The target is a DUF2321 domain-containing protein from Gammaproteobacteria.

Target sequence: MGHYDIQQVCLNGHQVTANYSSSPEFTRDFCATCGEKTITRCPSCNHHIPGEYQVSGAFYVGTTDTPEYCEHCGAAFP

Starting antibody Fv, with heavy (HC) and light (LC) chains each numbered sequentially: VH: EVQLLESGPGLVKPSQTLSLTCTVSGGSISSSTVAWSWIRQHPGKGLEWIGYIFYSGRTSYNPSLKSRVAMSVDTSKNQFSLTLSSVTAADTAVYYCARIGYRGDPRGIWGQGTLVTVSS VL: DIQMTQSPSSLSASVGDRVTIACRASQSILDDLNWYQQKPGKAPKLLIYAASNLQSGVPSRFSGSGSGTDFTLTISSVRPEDFATYFCQQDLYTPYTFGQGTKVDIK

In silico complex, binder last:
Amino acid sequence: MGHYDIQQVCLNGHQVTANYSSSPEFTRDFCATCGEKTITRCPSCNHHIPGEYQVSGAFYVGTTDTPEYCEHCGAAFP
Amino acid sequence: EVQLLESGPGLVKPSQTLSLTCTVSGGSISSSTVAWSWIRQHPGKGLEWIGYIFYSGRTSYNPSLKSRVAMSVDTSKNQFSLTLSSVTAADTAVYYCARIGYRGDPRGIWGQGTLVTVSS
Amino acid sequence: DIQMTQSPSSLSASVGDRVTIACRASQSILDDLNWYQQKPGKAPKLLIYAASNLQSGVPSRFSGSGSGTDFTLTISSVRPEDFATYFCQQDLYTPYTFGQGTKVDIK
Repeated sequence: MGHYDIQQVCLNGHQVTANYSSSPEFTRDFCATCGEKTITRCPSCNHHIPGEYQVSGAFYVGTTDTPEYCEHCGAAFP
Repeated sequence: EVQLLESGPGLVKPSQTLSLTCTVSGGSISSSTVAWSWIRQHPGKGLEWIGYIFYSGRTSYNPSLKSRVAMSVDTSKNQFSLTLSSVTAADTAVYYCARIGYRGDPRGIWGQGTLVTVSS
Repeated sequence: DIQMTQSPSSLSASVGDRVTIACRASQSILDDLNWYQQKPGKAPKLLIYAASNLQSGVPSRFSGSGSGTDFTLTISSVRPEDFATYFCQQDLYTPYTFGQGTKVDIK
């Protein structure tokens, strides 16, 4: 069975990583593209932004798009 | 470990430019994962963030000071600097430099602070 | 700008007391809330980062809680070395802002 990781994005909408928990070496406090602060949760409702789907014991490589809207509360991301 | 030390004149006359330098030892200023920051504290009052600079030269300044503040980095000396122009008595404060934003080792590294007095 | 409001502005405690300090942000800052301790003539010392994470080398009697707008620093059993001024600070949105401080005095 698999689970979703957490996505880290900056306040300008750039994706930092879709593997916040599983690959912490790729996390950043500041966006490498624009220097803005990074987040892992929606500022409106505080729910985590879903990252990459992961399967225990198997290698899986996919892409995860940066969301335009929070899937929980519907608020637009900046 | 990494240590930060502020240096510069302790007394500045009104209308002049305040200049401070922070020297980084025990580590490199050239880190893509951190920001280098200035914070000040007025006597008997709270703390005010001035801004930060990345070693690339990218900056972010407090809007309240943006018209008067500039920051720079000198990677060859492992230093970053603050200038604040057109100072008044309201700029009298202890000025701190700090390192902020590091994966697994966040924002716990500050210099000891240096008092700058603006007086005639 | 995000206003950070601390309460109380001062308090008195005896050694062994439980101390709580509140910090309120004017809008959500997620978990991006830090707590600092400052003693006279010294730089602020980071105690808690990201609302609830204890900085390395800080005694376990210090703890932080909260998310969004309402945050609390707790000292479970205050010691003589804990008499100081405490500041909260948000670091999500620039300009980063600090609370006005809470002075904890010996009773």

All structures and binding outcomes here are a computer model's predictions, not measurements.

## Trial 1: HC R107T

HC R107T, in CDR-H3, was expected to reduce affinity relative to the starting design. The arginine had formed a salt bridge with target D29, an interaction that the short, neutral threonine cannot make. Losing that charge pair is a plausible cause, although the model could not place the variant reliably, so its contacts were unknown. The starting design remained the current lead.

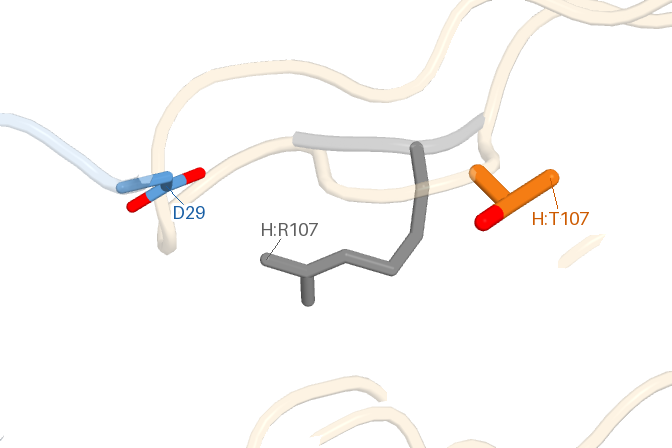
HC R107T near target D29, with the variant overlaid on the earlier pose, the old side chain in gray, the new one in orange and target residues in blue. These views use one predicted model apiece and draw its polar contacts as dashes; the discussion ignores those that don't recur across predictions.

## Trial 2: LC L30F

With LC L30F in CDR-L1, the antibody was less likely to bind, by the model. The leucine had rested against target I39, R41, P43 and N46, and the variant had no dependable pose. Phenylalanine is also hydrophobic, but its larger, flat ring may have fitted this surface less well. Leucine was kept.

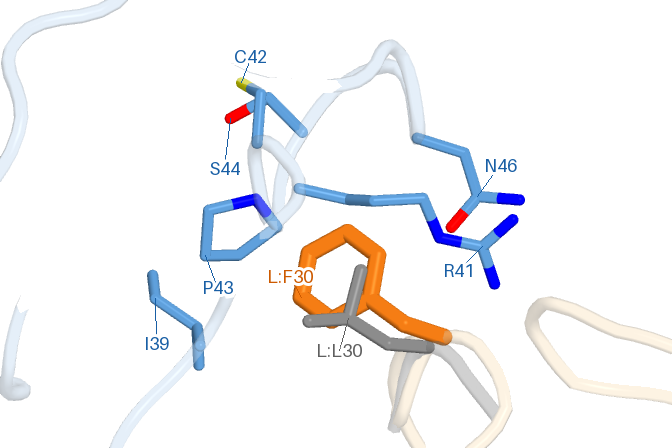
LC L30F overlaid on the earlier pose, beside target I39, R41, P43 and N46.

## Trial 3: LC L92F

The CDR-L3 mutation LC L92F came out behind in the prediction. The leucine had only grazed target L11, K37 and I39, yet the aromatic replacement left the model unsure how the proteins met. Sparse contact evidently did not guarantee room for a ring, though a clash can only be inferred. The mutation was dropped.

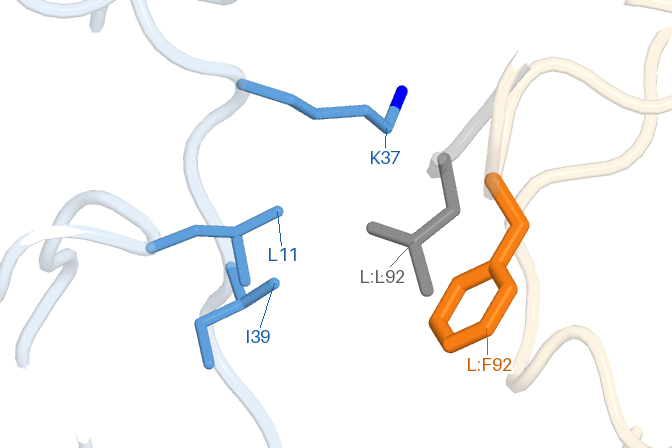
LC L92F with target L11, K37 and I39.

## Trial 4: HC A35V

HC A35V, in CDR-H1, was expected to give a weaker binder. The alanine methyl group had lain against target F30, a ring also contacted by HC Y52, F54 and I100. No reliable pose emerged with valine, whose branched side chain may have crowded the space that the target ring occupied. The starting design was still the current lead.

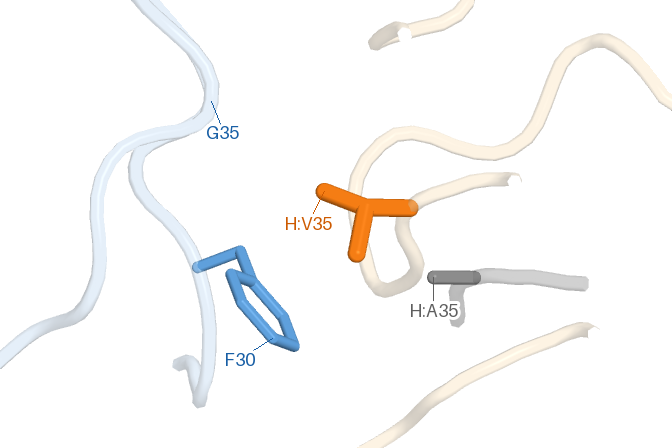
HC A35V with target F30 and G35.

## Trial 5: HC T33D

HC T33D, also in CDR-H1, was expected to enhance affinity. Threonine had made only glancing contact with target R28 and F30. Aspartate sat against target R28 and D29, formed a salt bridge with R28, and hydrogen-bonded to the backbone of D29 and F30.

A short carboxylate suits such a site because it can pair with a positive side chain while accepting hydrogen bonds from backbone NH groups. These gains apparently outweighed the nearby negative charge of target D29. The variant became the current lead.

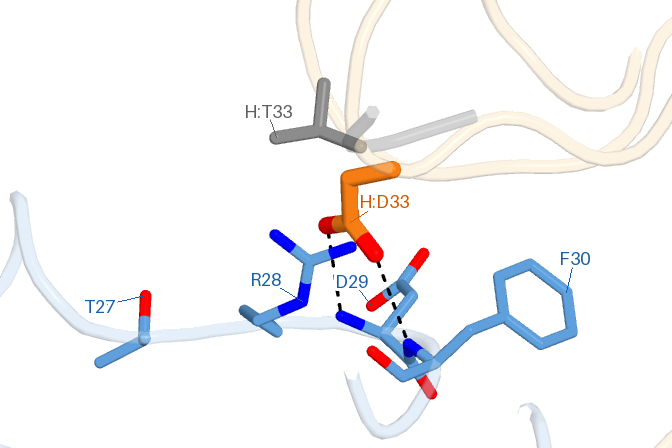
HC T33D with target T27, R28, D29 and F30.

## Trial 6: HC D33Q

HC D33Q came out behind the current lead in the prediction. Glutamine merely brushed target R28 and F30, losing aspartate's salt bridge and backbone hydrogen bonds. Elsewhere, HC R58 lost its hydrogen bond to the backbone of target T33. Since neither threonine nor glutamine matched aspartate, polarity alone seemed insufficient here, and charge, length or both probably mattered. Aspartate stayed.

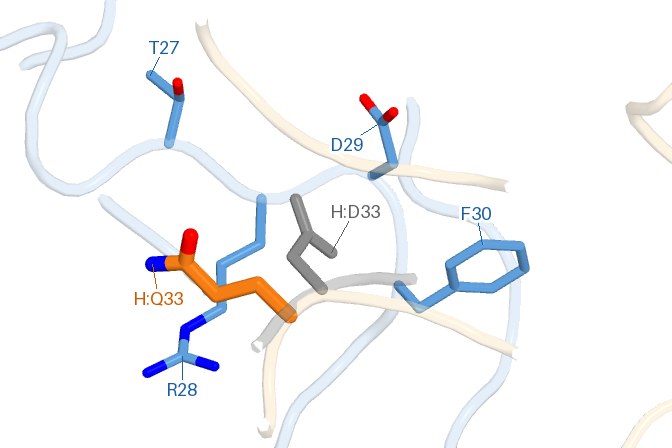
HC D33Q with target T27, R28, D29 and F30.

## Trial 7: HC R58I

In CDR-H2, HC R58I made the antibody more likely to bind, by the model. Arginine had contacted target C34 and hydrogen-bonded to the backbone of target T33 and C34. Isoleucine retained only the contact with C34, so the contacts did not explain the gain. One possibility is that confining a long, charged side chain here cost more than its hydrogen bonds returned. The mutation was carried forward into the current lead.

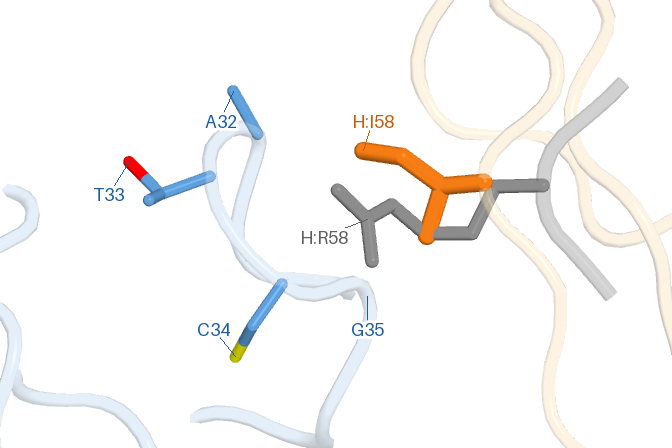
HC R58I with target A32, T33, C34 and G35.

## Trial 8: HC A35E, F54A, I58R and LC S28Y

Combining HC A35E, F54A and I58R with LC S28Y was expected to reduce affinity sharply. In the current lead, HC A35 and F54 had both touched target F30, with F54 also reaching target G35. HC I58 had contacted target C34, and LC S28 had hydrogen-bonded to the backbone of target P43.

The variant could not be positioned with confidence. It introduced a charge and removed an aromatic ring where target F30 had bound, restored the less favored arginine, and replaced a small hydrogen-bonding residue with a bulky one. Any of these could have contributed, and none was kept.

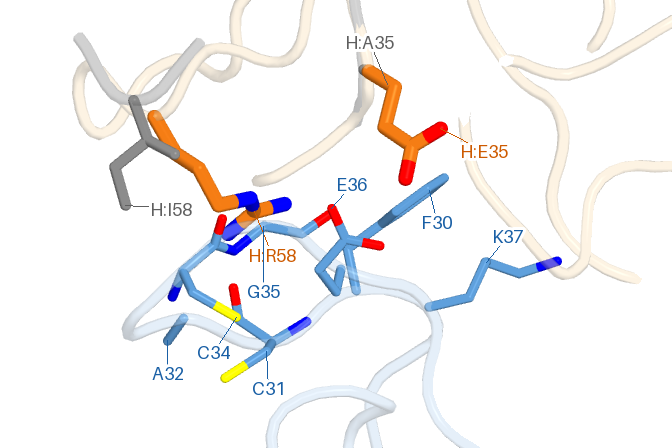
HC I58R and A35E overlaid on the earlier pose, near target F30, C34, G35, E36 and K37.

## Trial 9: LC T94S

LC T94S, in CDR-L3, was expected to yield a weaker binder. Threonine had hydrogen-bonded to target E36, whereas serine made only marginal contact with it. Both carry a hydroxyl, so threonine's methyl group may have helped hold that hydroxyl in position. A new contact between LC Y96 and target K37 did not make up the difference, and threonine was retained.

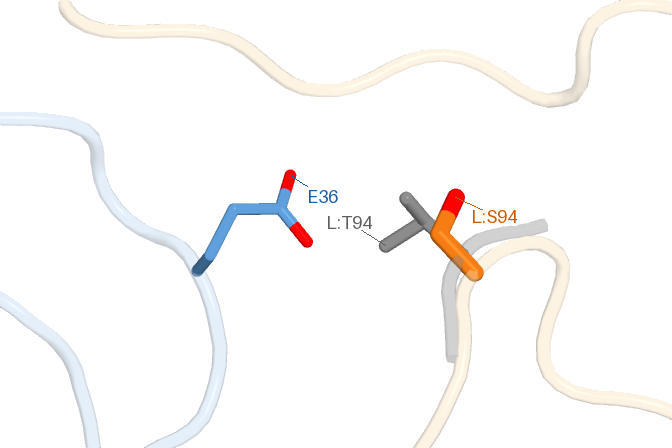
LC T94S with target E36.

## Trial 10: HC S32D, S60V, G104D and LC Y96W

HC S32D, S60V and G104D, together with LC Y96W, came out ahead in the prediction. At HC position 32, a hydrogen bond to target R28 became a salt bridge. HC S60 had been at the fringe of target E36, while valine lay against target G35. HC position 104 in CDR-H3 had no consistent target contact before or after.

In CDR-L3, LC Y96 had only skimmed target F30 and K37, but the larger tryptophan settled against F30. HC I58 also gained contact with target T33, and LC T94 sat more closely against target E36. Fuller nonpolar packing was a plausible source of the gain, but no mutation could be credited individually. All four entered the current lead.

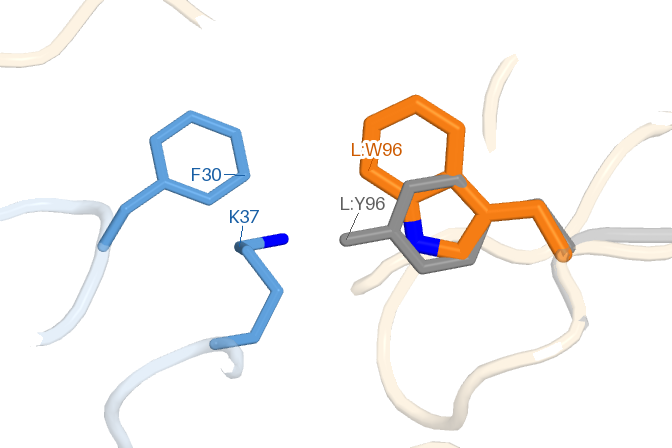
LC Y96W with target F30 and K37.

## Trial 11: HC D32N

HC D32N left predicted affinity about unchanged. Aspartate's salt bridge with target R28 disappeared, and the similarly sized but neutral asparagine made no lasting target contact. That bridge therefore seemed to add little, perhaps because HC D33 already paired with the same arginine. The current lead kept aspartate.

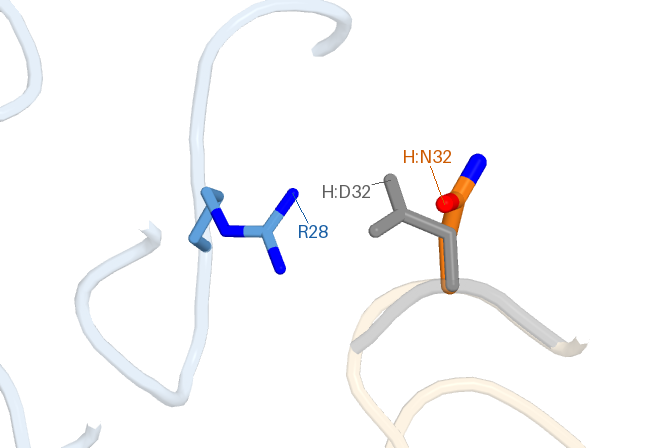
HC D32N with target R28.

## Trial 12: HC Y102N

In CDR-H3, HC Y102N came out roughly level in the prediction. Both residues lay against target D29, and asparagine added a backbone hydrogen bond to it. Meanwhile, HC R103 lost its hydrogen bond to the backbone of target T27. These changes may have offset each other, and the aromatic ring did not appear essential. The mutation was not adopted.

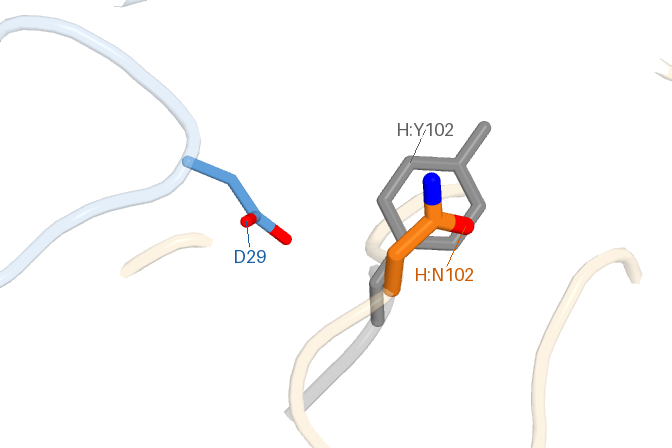
HC Y102N with target D29.

## Trial 13: HC D33L, I58R and LC T94S, W96Y

A variant carrying HC D33L and I58R plus LC T94S and W96Y was far less likely to bind, by the model. Leucine still touched target R28 but could not reproduce aspartate's salt bridge or backbone hydrogen bonds. HC R58 contacted target C34 without isoleucine's contact to target T33. LC S94 lost the hydrogen bond to target E36, and LC Y96 made only faint contact with target F30 and K37.

HC R103 also exchanged a hydrogen bond to target T27 and its salt bridge with target D29 for a hydrogen bond to the backbone of target P24. The outcome agreed with earlier single mutations at HC 33, HC 58 and LC 94, but could not be divided among the changes. The current lead stood.

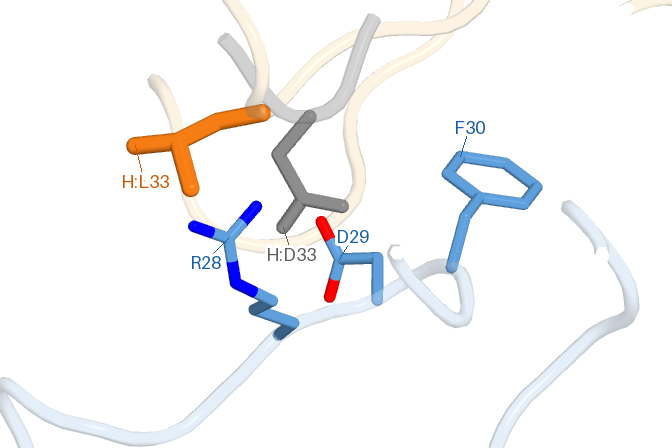
HC D33L with target R28, D29 and F30.

## Trial 14: HC R103K

The CDR-H3 mutation HC R103K was expected to give about as strong a binder as the current lead. Lysine preserved arginine's hydrogen bonds to target T27, including its backbone, and still lay along target R28 and D29. The salt bridge with D29 gave way to a backbone hydrogen bond, while LC L92 gained contact with target K37. Either long, positive side chain seemed adequate, even without that bridge. Arginine was retained.

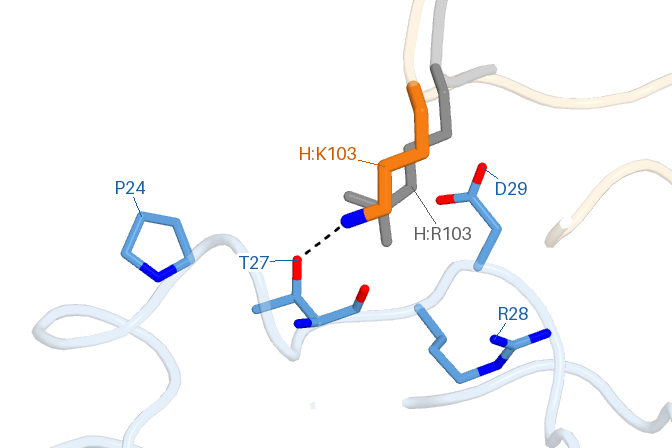
HC R103K with target P24, T27, R28 and D29.

## Trial 15: HC D32S, D33T, V60A and R103T

Together, HC D32S, D33T, V60A and R103T were expected to reduce affinity greatly. HC S32 made a backbone hydrogen bond to target R28 in place of the salt bridge, and HC T33 only grazed target R28, D29 and F30. HC A60 lost valine's contact with target G35. HC T103 replaced arginine's network across target T27 to D29 with just a backbone hydrogen bond to D29.

Further away, HC Y52 lost contact with target F30, HC I58 with target T33, and LC T94 no longer hydrogen-bonded to target E36, although LC L92 gained contact with target K37. Trials 5 and 6 made the loss of HC D33 a likely contributor, but its share was not isolated. None of these mutations was kept.

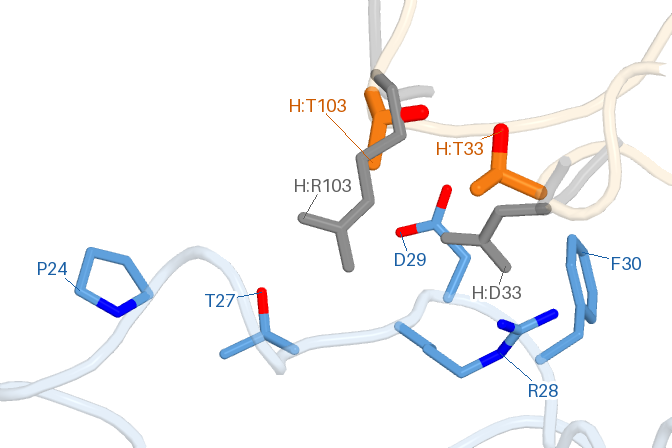
HC D33T and R103T with target P24, T27, R28, D29 and F30.

## Trial 16: LC L92R

LC L92R was less likely to bind, by the model. Leucine had by now settled against target L11, whereas arginine made only loose contacts with target L11, K37, I39, R41 and P43. In CDR-L1, LC S28 lost its hydrogen bond to the backbone of target P43, and LC L30 lost contact with target I39.

A positive charge near target K37 and R41 may have been unfavorable. Since neutral phenylalanine had also fared worse, however, size or shape was the simpler shared explanation. Leucine stayed.

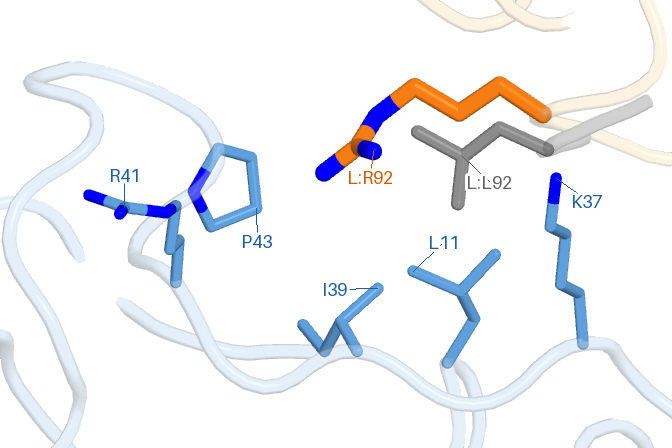
LC L92R with target L11, K37, I39, R41 and P43.

## Trial 17: HC I58N

HC I58N came out about even in the prediction. Asparagine traded isoleucine's packing against target T33 and C34 for a hydrogen bond to the T33 backbone. With a polar and a nonpolar residue faring alike, the gain in trial 7 probably owed more to removing arginine's length or charge than to adding hydrophobicity. The current lead was unchanged.

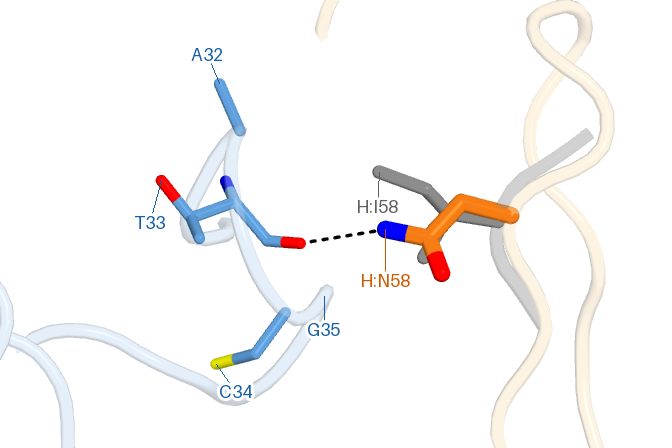
HC I58N with target A32, T33, C34 and G35.

## The final design

The best design overall was the trial 10 variant, carrying HC S32D, T33D, R58I, S60V and G104D and LC Y96W. It was expected to be a much stronger binder than the starting design, with moderate confidence in the modelled interface.

Final sequence: VH: EVQLLESGPGLVKPSQTLSLTCTVSGGSISSDDVAWSWIRQHPGKGLEWIGYIFYSGITVYNPSLKSRVAMSVDTSKNQFSLTLSSVTAADTAVYYCARIGYRDDPRGIWGQGTLVTVSS VL: DIQMTQSPSSLSASVGDRVTIACRASQSILDDLNWYQQKPGKAPKLLIYAASNLQSGVPSRFSGSGSGTDFTLTISSVRPEDFATYFCQQDLYTPWTFGQGTKVDIK

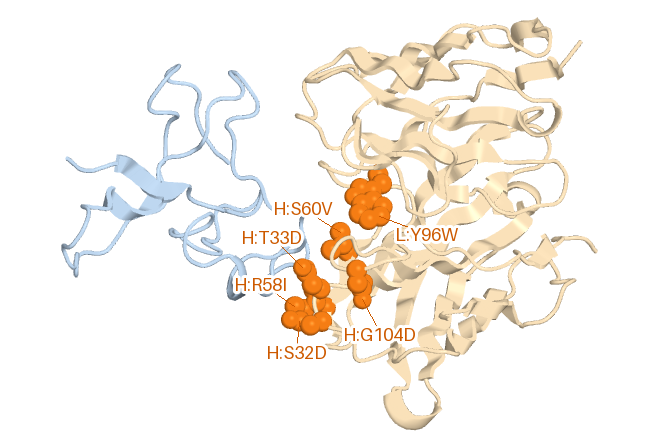
The whole final complex, with the target in pale blue, the binder in pale orange and side chains that differ from the start as orange spheres.

## What this target wants from a binder

The predictions favored a binder fitted closely to the target's loops. At target R28 to F30, the clearest preference was for aspartate at HC 33, which combined a salt bridge with backbone hydrogen bonds. Arginine or lysine served at HC 103, while HC 32 and 102 tolerated asparagine. HC R107 was worth keeping in the starting design, although its salt bridge was not among the final contacts.

Around target F30, the favored arrangement was a small alanine at HC 35 among the aromatic HC Y52, HC F54 and LC W96, though the rings were never tested singly. Beside target T33 and C34, HC 58 did best with a compact, neutral residue, either isoleucine or asparagine.

On the light chain, the model preferred threonine at LC 94 for target E36, leucine at LC 92 for target L11, and leucine at LC 30 for target I39, R41 and P43. LC D31 paired with target R41, and LC D32 and D91 with target K37, but these aspartates were never varied.

The predictions argued against replacing HC D33, restoring arginine at HC 58, trimming LC T94 to serine, or putting bulkier side chains at HC 35, LC 30 or LC 92.